The target is N-alpha-acetyltransferase 40 from Araneoidea, possibly a single domain of it: MESFYNKSDWGWEDNFKLKELTDKDARFLIVRDSTDKIVGFSHFRFDMESNYPILYCYELQIENAIQRKGVGKHLMSILTLIAYKFKLVKILLTVFKDNTAGLNFYRNSLHFGRDESCPYDEEGKCYLILRKSIDKAEISNIKC

The starting design is a 63-residue minibinder: MDELLVELLEAILEAFSSDDDSDTEVTYVGDDDDVDVATVTVRRRDGDGDTYRIQLVDRPPPP

This is the structural model for those sequences.
């Protein structure tokens, strides 16, 4: 299982929305099968990036036995709608370059792209920062 | 806290009712005494699909 931490240390301005978004600790979507066994989860948080409210997906882990059943896509659809309902501008995540399965899932199955904050290849970092932008047209196009 | 759970449930209902066929079934289960969770049962439209419960945990509950 892979865990992606991004330490958020902003000099925030106190406002009601920022305070509400950052007052909560980690949030989880827990997936259980019919025997009540945990078979997947997502760890996410609301956060602020340069004055923009975002959803940061820290983890998305699905057991191998169910990975091809679309559960990961369902979890991300839920996060996308949460982000839309709370008027967040995007979903961000960090993925290690050597996590080939994760990269394929986010970029090719979920259509995440590189975020503007993503290091350039010349910087030699071992990770990418990917984003999914939130807008009404994309929500309407998420038919699966 | 309760407001987040309500928004999450609405998001789940919208994600499954607007984007898929009518075969997706979502059930709110908010009576688990030990957690602040909305439990959603998801069923695939082909009738044979996998049944999962998806729970939002707002924060790890204390013991």
């Amino acid at each position: 299982m892979e865990s992606f931490y991004n330490k958020s240390d902003w000099g925030w301005e106190d406002n009601f929305k920022l305070k509400e978004l950052t007052d909560k600790d980690a949030r989880f979507l827990i997936v259980r099968d019919s025997t009540d066994k945990i078979v997947g989860f997502s760890h996410f948080r609301f956060d602020m990036e340069s004055n923009y409210p975002i959803l940061y997906c820290y983890e998305l882990q699905i057991e191998n036995a169910i990975q091809r059943k679309g559960v990961g896509k369902h979890l991300m659809s839920i996060l996308t709608l949460i982000a839309y309902k709370f008027k967040l501008v995007k979903i961000l995540l960090t993925v290690f370059k050597d996590n080939t399965a994760g990269l394929n899932f986010y970029r090719n199955s979920l259509h995440f792209g590189r975020d503007e904050s993503c290091p350039y290849d010349e910087e030699g970092k071992c990770y990418l920062i990917l984003r999914k932008s939130i807008d009404k047209a994309e929500i309407s196009n998420i038919k699966c | 806290m309760d407001e987040l759970l309500v928004e999450l449930l609405e998001a789940i209902l919208e994600a499954f009712s607007s984007d898929d066929d009518s075969d997706t079934e979502v059930t709110y289960v908010g009576d688990d005494d030990d957690v602040d969770v909305a439990t959603v049962t998801v069923r695939r439209r082909d009738g044979d699909g996998d049944t999962y419960r998806i729970q939002l945990v707002d924060r790890p509950p204390p013991p």

The site has two parts. The binder's third strand pairs, backbone to backbone, with the target strand running from Arg27 to Arg32. Beside it, the binder's first helix lies against a target helix bearing His74, Ile78, Leu81, Ile82, Lys85 and Phe86, a largely hydrophobic surface with polar edges.

All structures here are computed, and the effects on binding are estimates that no experiment has tested. Each variant is made from the best design so far, called the working design, and compared with it.

## Binder position 22

What does S22F, in the binder's first strand, do to predicted affinity?

Predicted affinity is higher, and S22F enters the working design. Ser22 has no steady partner, whereas Phe22 rests against target His74. The aromatic ring probably helps by covering surface that serine cannot reach. Other contacts shift too: binder Val57 meets target Phe28, while binder Phe16 and Ile54 lose some packing.

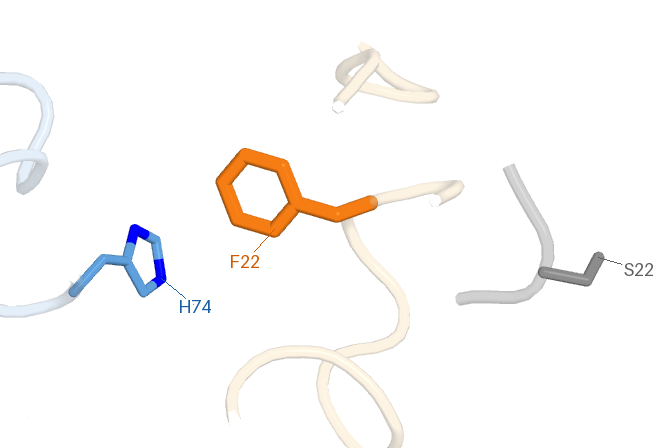
S22F beside target His74, with the old binder laid onto the new pose, the old side chain gray, the new one orange and the target residue blue. These views use one predicted model apiece and draw its polar contacts as dashes; a bond that most other predictions lack is treated as absent in the text.

## Binder position 53

How does R53V fare in the third strand?

It comes out about level in the prediction, so Arg53 stays. Arginine forms a salt bridge with target Asp36 but also lies against target Arg32, another positive charge. Valine keeps only the backbone hydrogen bond to Arg32. Losing an attraction and a repulsion together may roughly cancel.

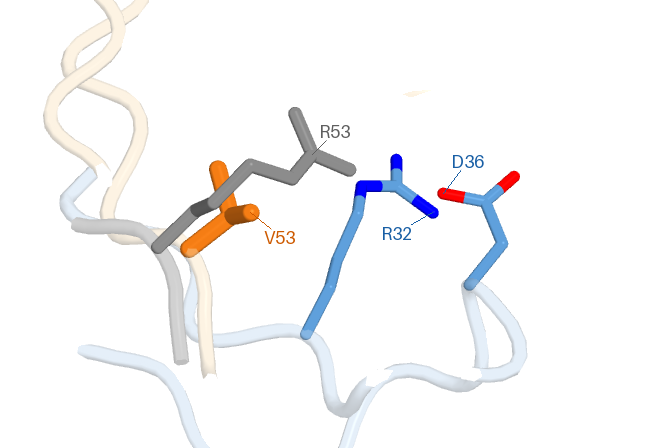
R53V with target Arg32 and Asp36.

## Binder position 55

Farther along that strand, what follows from Q55W?

The variant comes out behind in the prediction and is dropped. Both residues pair with the backbone of target Ile30, but tryptophan trades glutamine's hydrogen bond to target Arg32 for packing against it, and binder Arg53 loses its own packing there. A slim polar side chain may suit this charged neighbor better than a bulky ring.

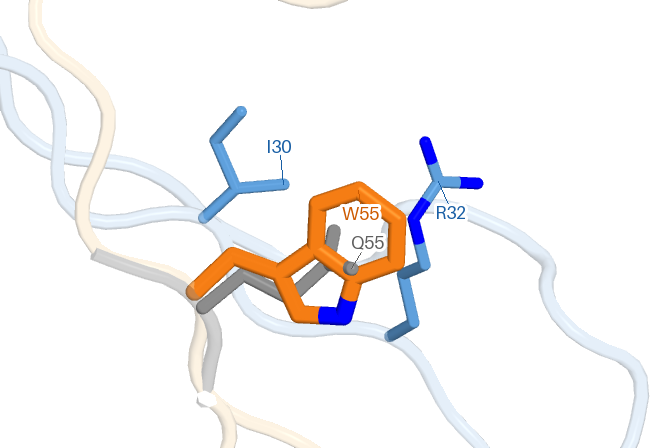
Q55W with target Ile30 and Arg32.

## Binder position 54

Does I54F, also in the third strand, change the prediction?

Predicted affinity is about the same, and Ile54 is retained. Isoleucine touches target Ile78, and phenylalanine additionally reaches Leu29, Val31 and Val71. Meanwhile the binder helix gains some contacts but loses packing through Ala11 and Ala15, so the larger ring may redistribute the fit without improving it.

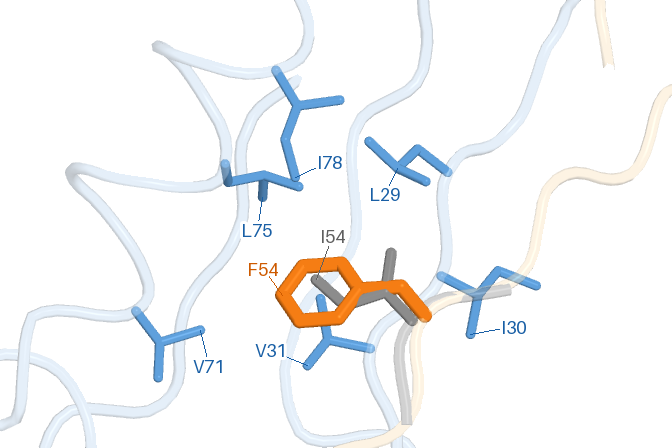
I54F among target Leu29, Ile30, Val31, Val71, Leu75 and Ile78.

## Binder position 56

What happens with L56Y, near the end of the third strand?

This replacement comes out ahead in the prediction and is carried forward. Leucine touches only target Leu29. Tyrosine keeps that contact, extends to target Phe44 and Arg27, and forms a hydrogen bond with the arginine. A ring tipped with a hydroxyl seems well matched to a hydrophobic patch with a polar rim.

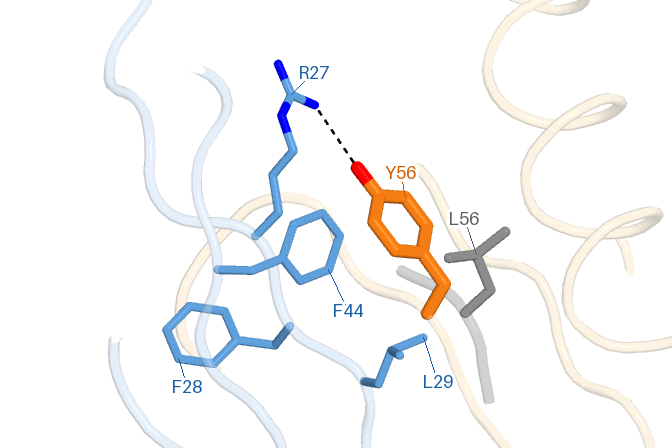
L56Y with target Arg27, Phe28, Leu29 and Phe44.

## Binder position 58

How does D58V, in the loop after that strand, compare?

The prediction is essentially unchanged, so Asp58 remains. In the working design the aspartate only grazes target Ala26 and Arg27, while valine settles against target Asp25. That gain may be offset nearby, where binder Tyr56 loses target Phe44 and binder Val57 loses target Phe28.

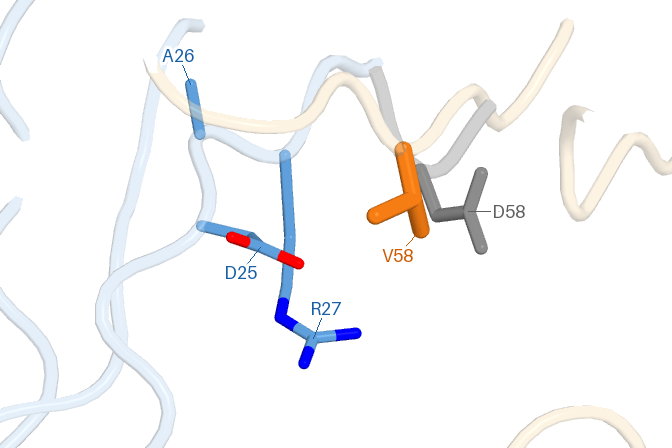
D58V with target Asp25, Ala26 and Arg27.

## Binder position 4

What is the effect of L4A, near the start of the first helix?

Predicted affinity is higher, and the working design takes on Ala4. Leucine contacts the target's Phe16 and Phe86, and alanine keeps only Phe86. Elsewhere, binder Leu8, Glu14 and Ser18 gain packing against target Phe86, Lys143 and Cys144, respectively. The smaller side chain may let the helix seat better along its length.

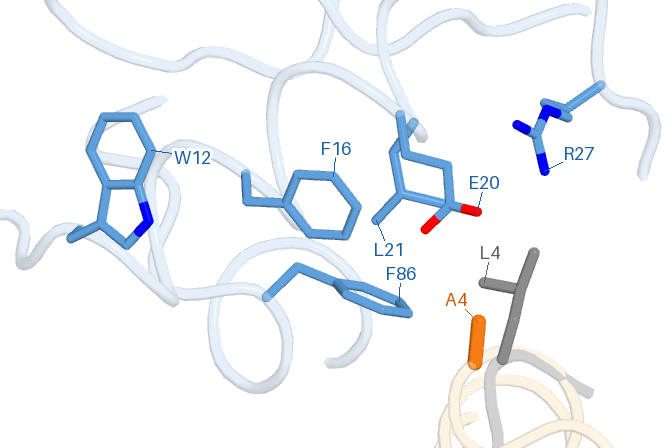
L4A with target Trp12, Phe16, Glu20, Leu21, Arg27 and Phe86.

## Binder position 60

In the binder's tail, what does P60A do?

It leaves predicted affinity about where it was and is not adopted. Proline lies against target Phe28, while alanine has no lasting contact. New interactions, including a salt bridge from binder Asp58 to target Arg27, may make up the difference.

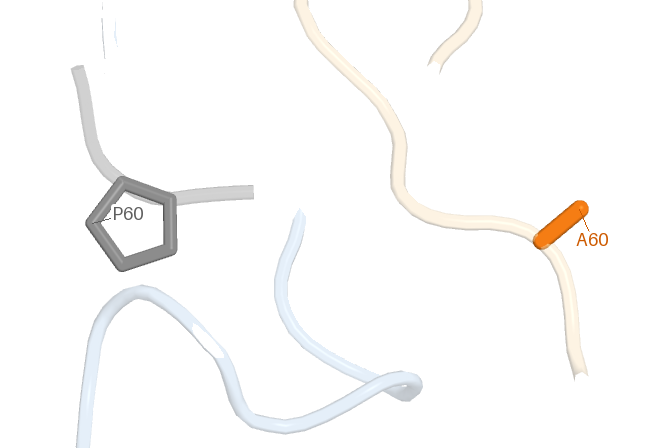
P60A, with the old binder laid onto the new pose.

## Binder position 61

What about P61D, at the next tail position?

The two designs come out roughly even in the prediction, and Pro61 stays. Proline's contacts with target Phe28 and Ile30 disappear, and aspartate finds no steady partner, though binder Gln55 gains a hydrogen bond to target Arg32. This tail packing appears dispensable.

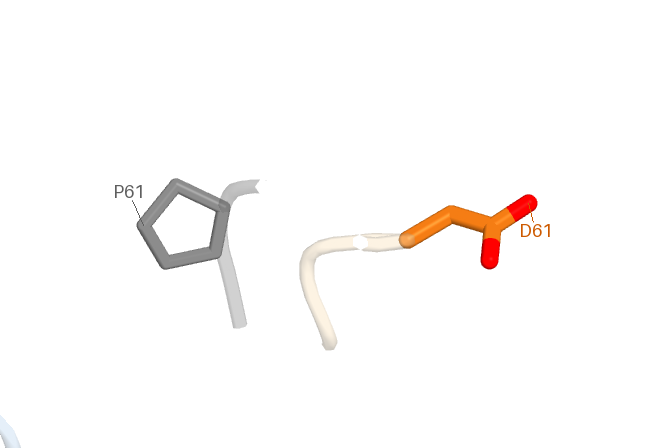
P61D, with the old binder superimposed on the new pose.

## Binder position 51

Where does T51W, early in the third strand, place the design?

It finishes about level in the prediction, so Thr51 is kept. Threonine merely brushes target Arg32, Asp33 and Ser34, whereas tryptophan leans on Ser34. A small polar loop residue probably offers the large ring little hydrophobic surface to bury.

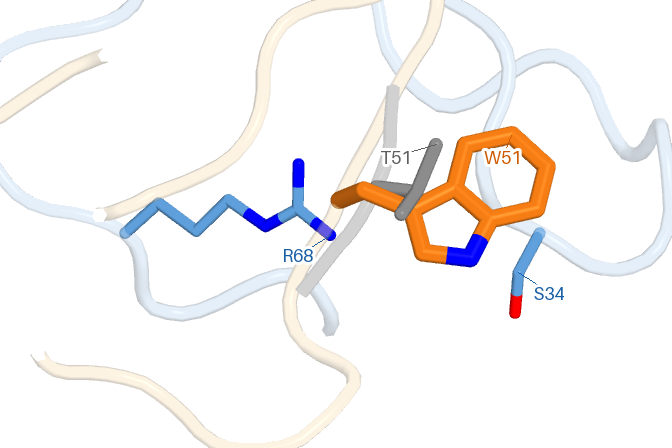
T51W with target Ser34 and Arg68.

## Binder position 10

Does the helix replacement E10D matter?

Predicted affinity hardly moves, and Glu10 remains. Glutamate forms a salt bridge with target Lys85, which the shorter aspartate scarcely reaches. Binder Glu14 also loses packing against target Lys143. The bridge seems to contribute little, as is common for charge pairs exposed to water.

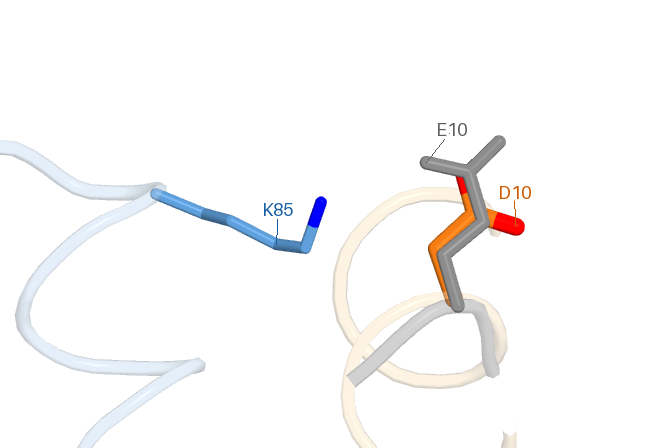
E10D with target Lys85.

## Binder position 7

One helical turn earlier, how does E7D perform?

There is no clear change in the prediction, and the working design keeps Glu7. Both side chains rest against target Phe86, and aspartate also touches Lys85. Preserving the charge and the existing contact may explain why the shorter side chain is tolerated.

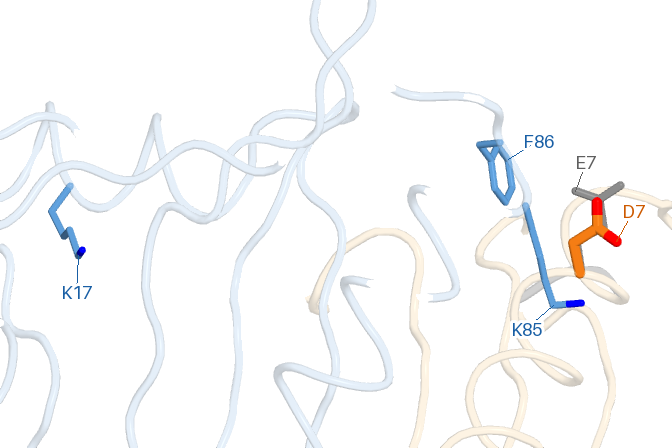
E7D with target Lys17, Lys85 and Phe86.

## Binder position 56 again

What does Y56F, which removes the tyrosine's hydroxyl, do?

Predicted affinity is lower, so Tyr56 stays. Phenylalanine still lies against target Arg27, Leu29 and Phe44, but the hydrogen bond to Arg27 is gone. Since the ring's packing survives, and binder Val57 even gains contact with target Ile30, the missing bond is the likeliest cause.

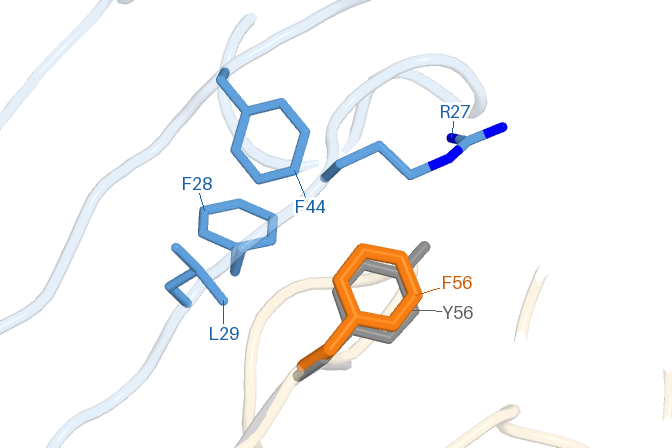
Y56F with target Arg27, Phe28, Leu29 and Phe44.

## Binder positions 8 and 53

How does L8M/R53D, changing helix and strand together, fare?

The pair comes out ahead in the prediction, and both replacements are carried forward. Met8 keeps leucine's contacts with target Ile82 and Phe86, and its longer, flexible chain also reaches Phe46. Asp53 preserves the backbone bond to target Arg32 and removes the like-charge pairing with it, but exchanges the salt bridge to target Asp36 for a close approach of negative charges. Deeper packing, altered charge or both could be responsible, as neither replacement is tried alone.

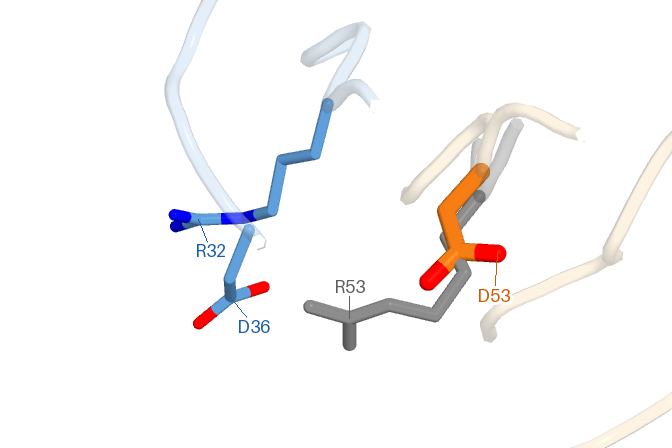
R53D with target Arg32 and Asp36.

## Binder positions 56 and 58

What results from Y56L/D58T, spanning the third strand and the following loop?

Predicted affinity is similar, and neither replacement is kept. Leu56 retains target Leu29 but gives up Phe44 and Arg27. Thr58, unlike the loosely placed aspartate, lies against target Arg27 and forms a hydrogen bond with it, and binder Arg59 adds a backbone hydrogen bond there. Engaging Arg27 from the loop may compensate for losing the tyrosine, though this variant cannot separate the effects.

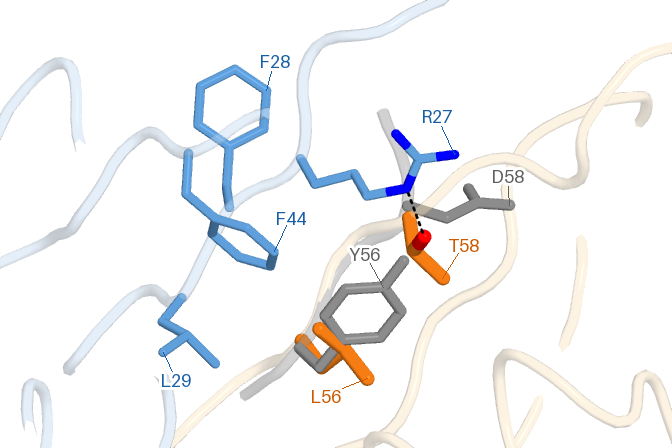
Y56L/D58T with target Arg27, Phe28, Leu29 and Phe44.

## Binder position 52

How does the prediction respond to Y52F in the third strand?

The variant comes out about even, leaving Tyr52 in place. Tyrosine touches target Val31, while phenylalanine also meets Asp33, Ile66, Lys69 and Val71. Among other shifts, binder Ile54 swaps target Ile78 for Val31. The contacts do not explain why the broader packing brings no gain.

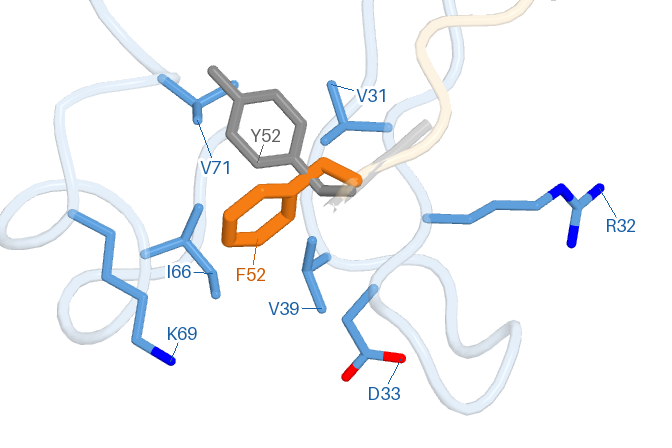
Y52F with target Val31, Arg32, Asp33, Val39, Ile66, Lys69 and Val71.

## What the target favors

The best design carries L4A/L8M/S22F/R53D/L56Y and comes out far ahead of the start in the prediction, with a confidently modeled interface.

Its sequence is: MDEALVEMLEAILEAFSSDDDFDTEVTYVGDDDDVDVATVTVRRRDGDGDTYDIQYVDRPPPP

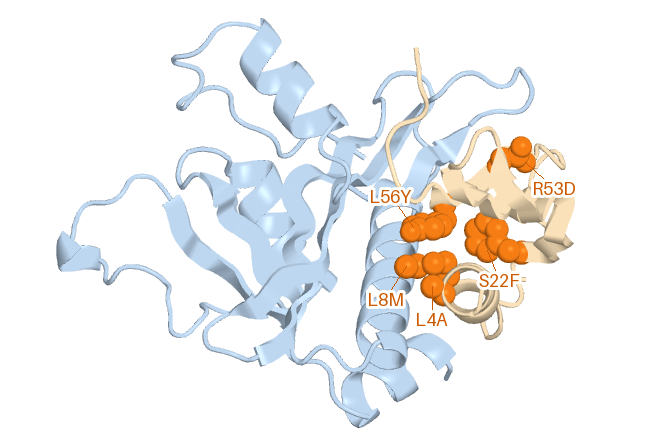
The final complex, with the target pale blue, the binder pale orange and the side chains that differ from the start as orange spheres.

The predictions favor a paired strand beside a closely seated helix. Binder positions 53, 55 and 57 make backbone hydrogen bonds to target Arg32, Ile30 and Phe28. Among them, position 56 favors tyrosine, which covers target Leu29 and Phe44 while bonding to Arg27. On the binder helix, a small alanine is preferred to leucine at position 4, and nonpolar Met8, Ala11, Ile12 and Ala15 cover the target's hydrophobic face from Ile78 to Phe86. Binder Met8 and Asp53 are supported only as a pair. An aromatic ring at position 22 is favored against target His74, and acidic binder residues at 7, 10 and 14 border target Lys85, with either acid tolerated at 7 or 10.

The predictions argue against tryptophan at binder position 55, and against removing the hydrogen bond to target Arg27 without supplying another. They give no reward for larger rings at binder positions 51 and 54, and are indifferent to the tail replacements tried, so added contact alone is an unreliable guide to predicted affinity.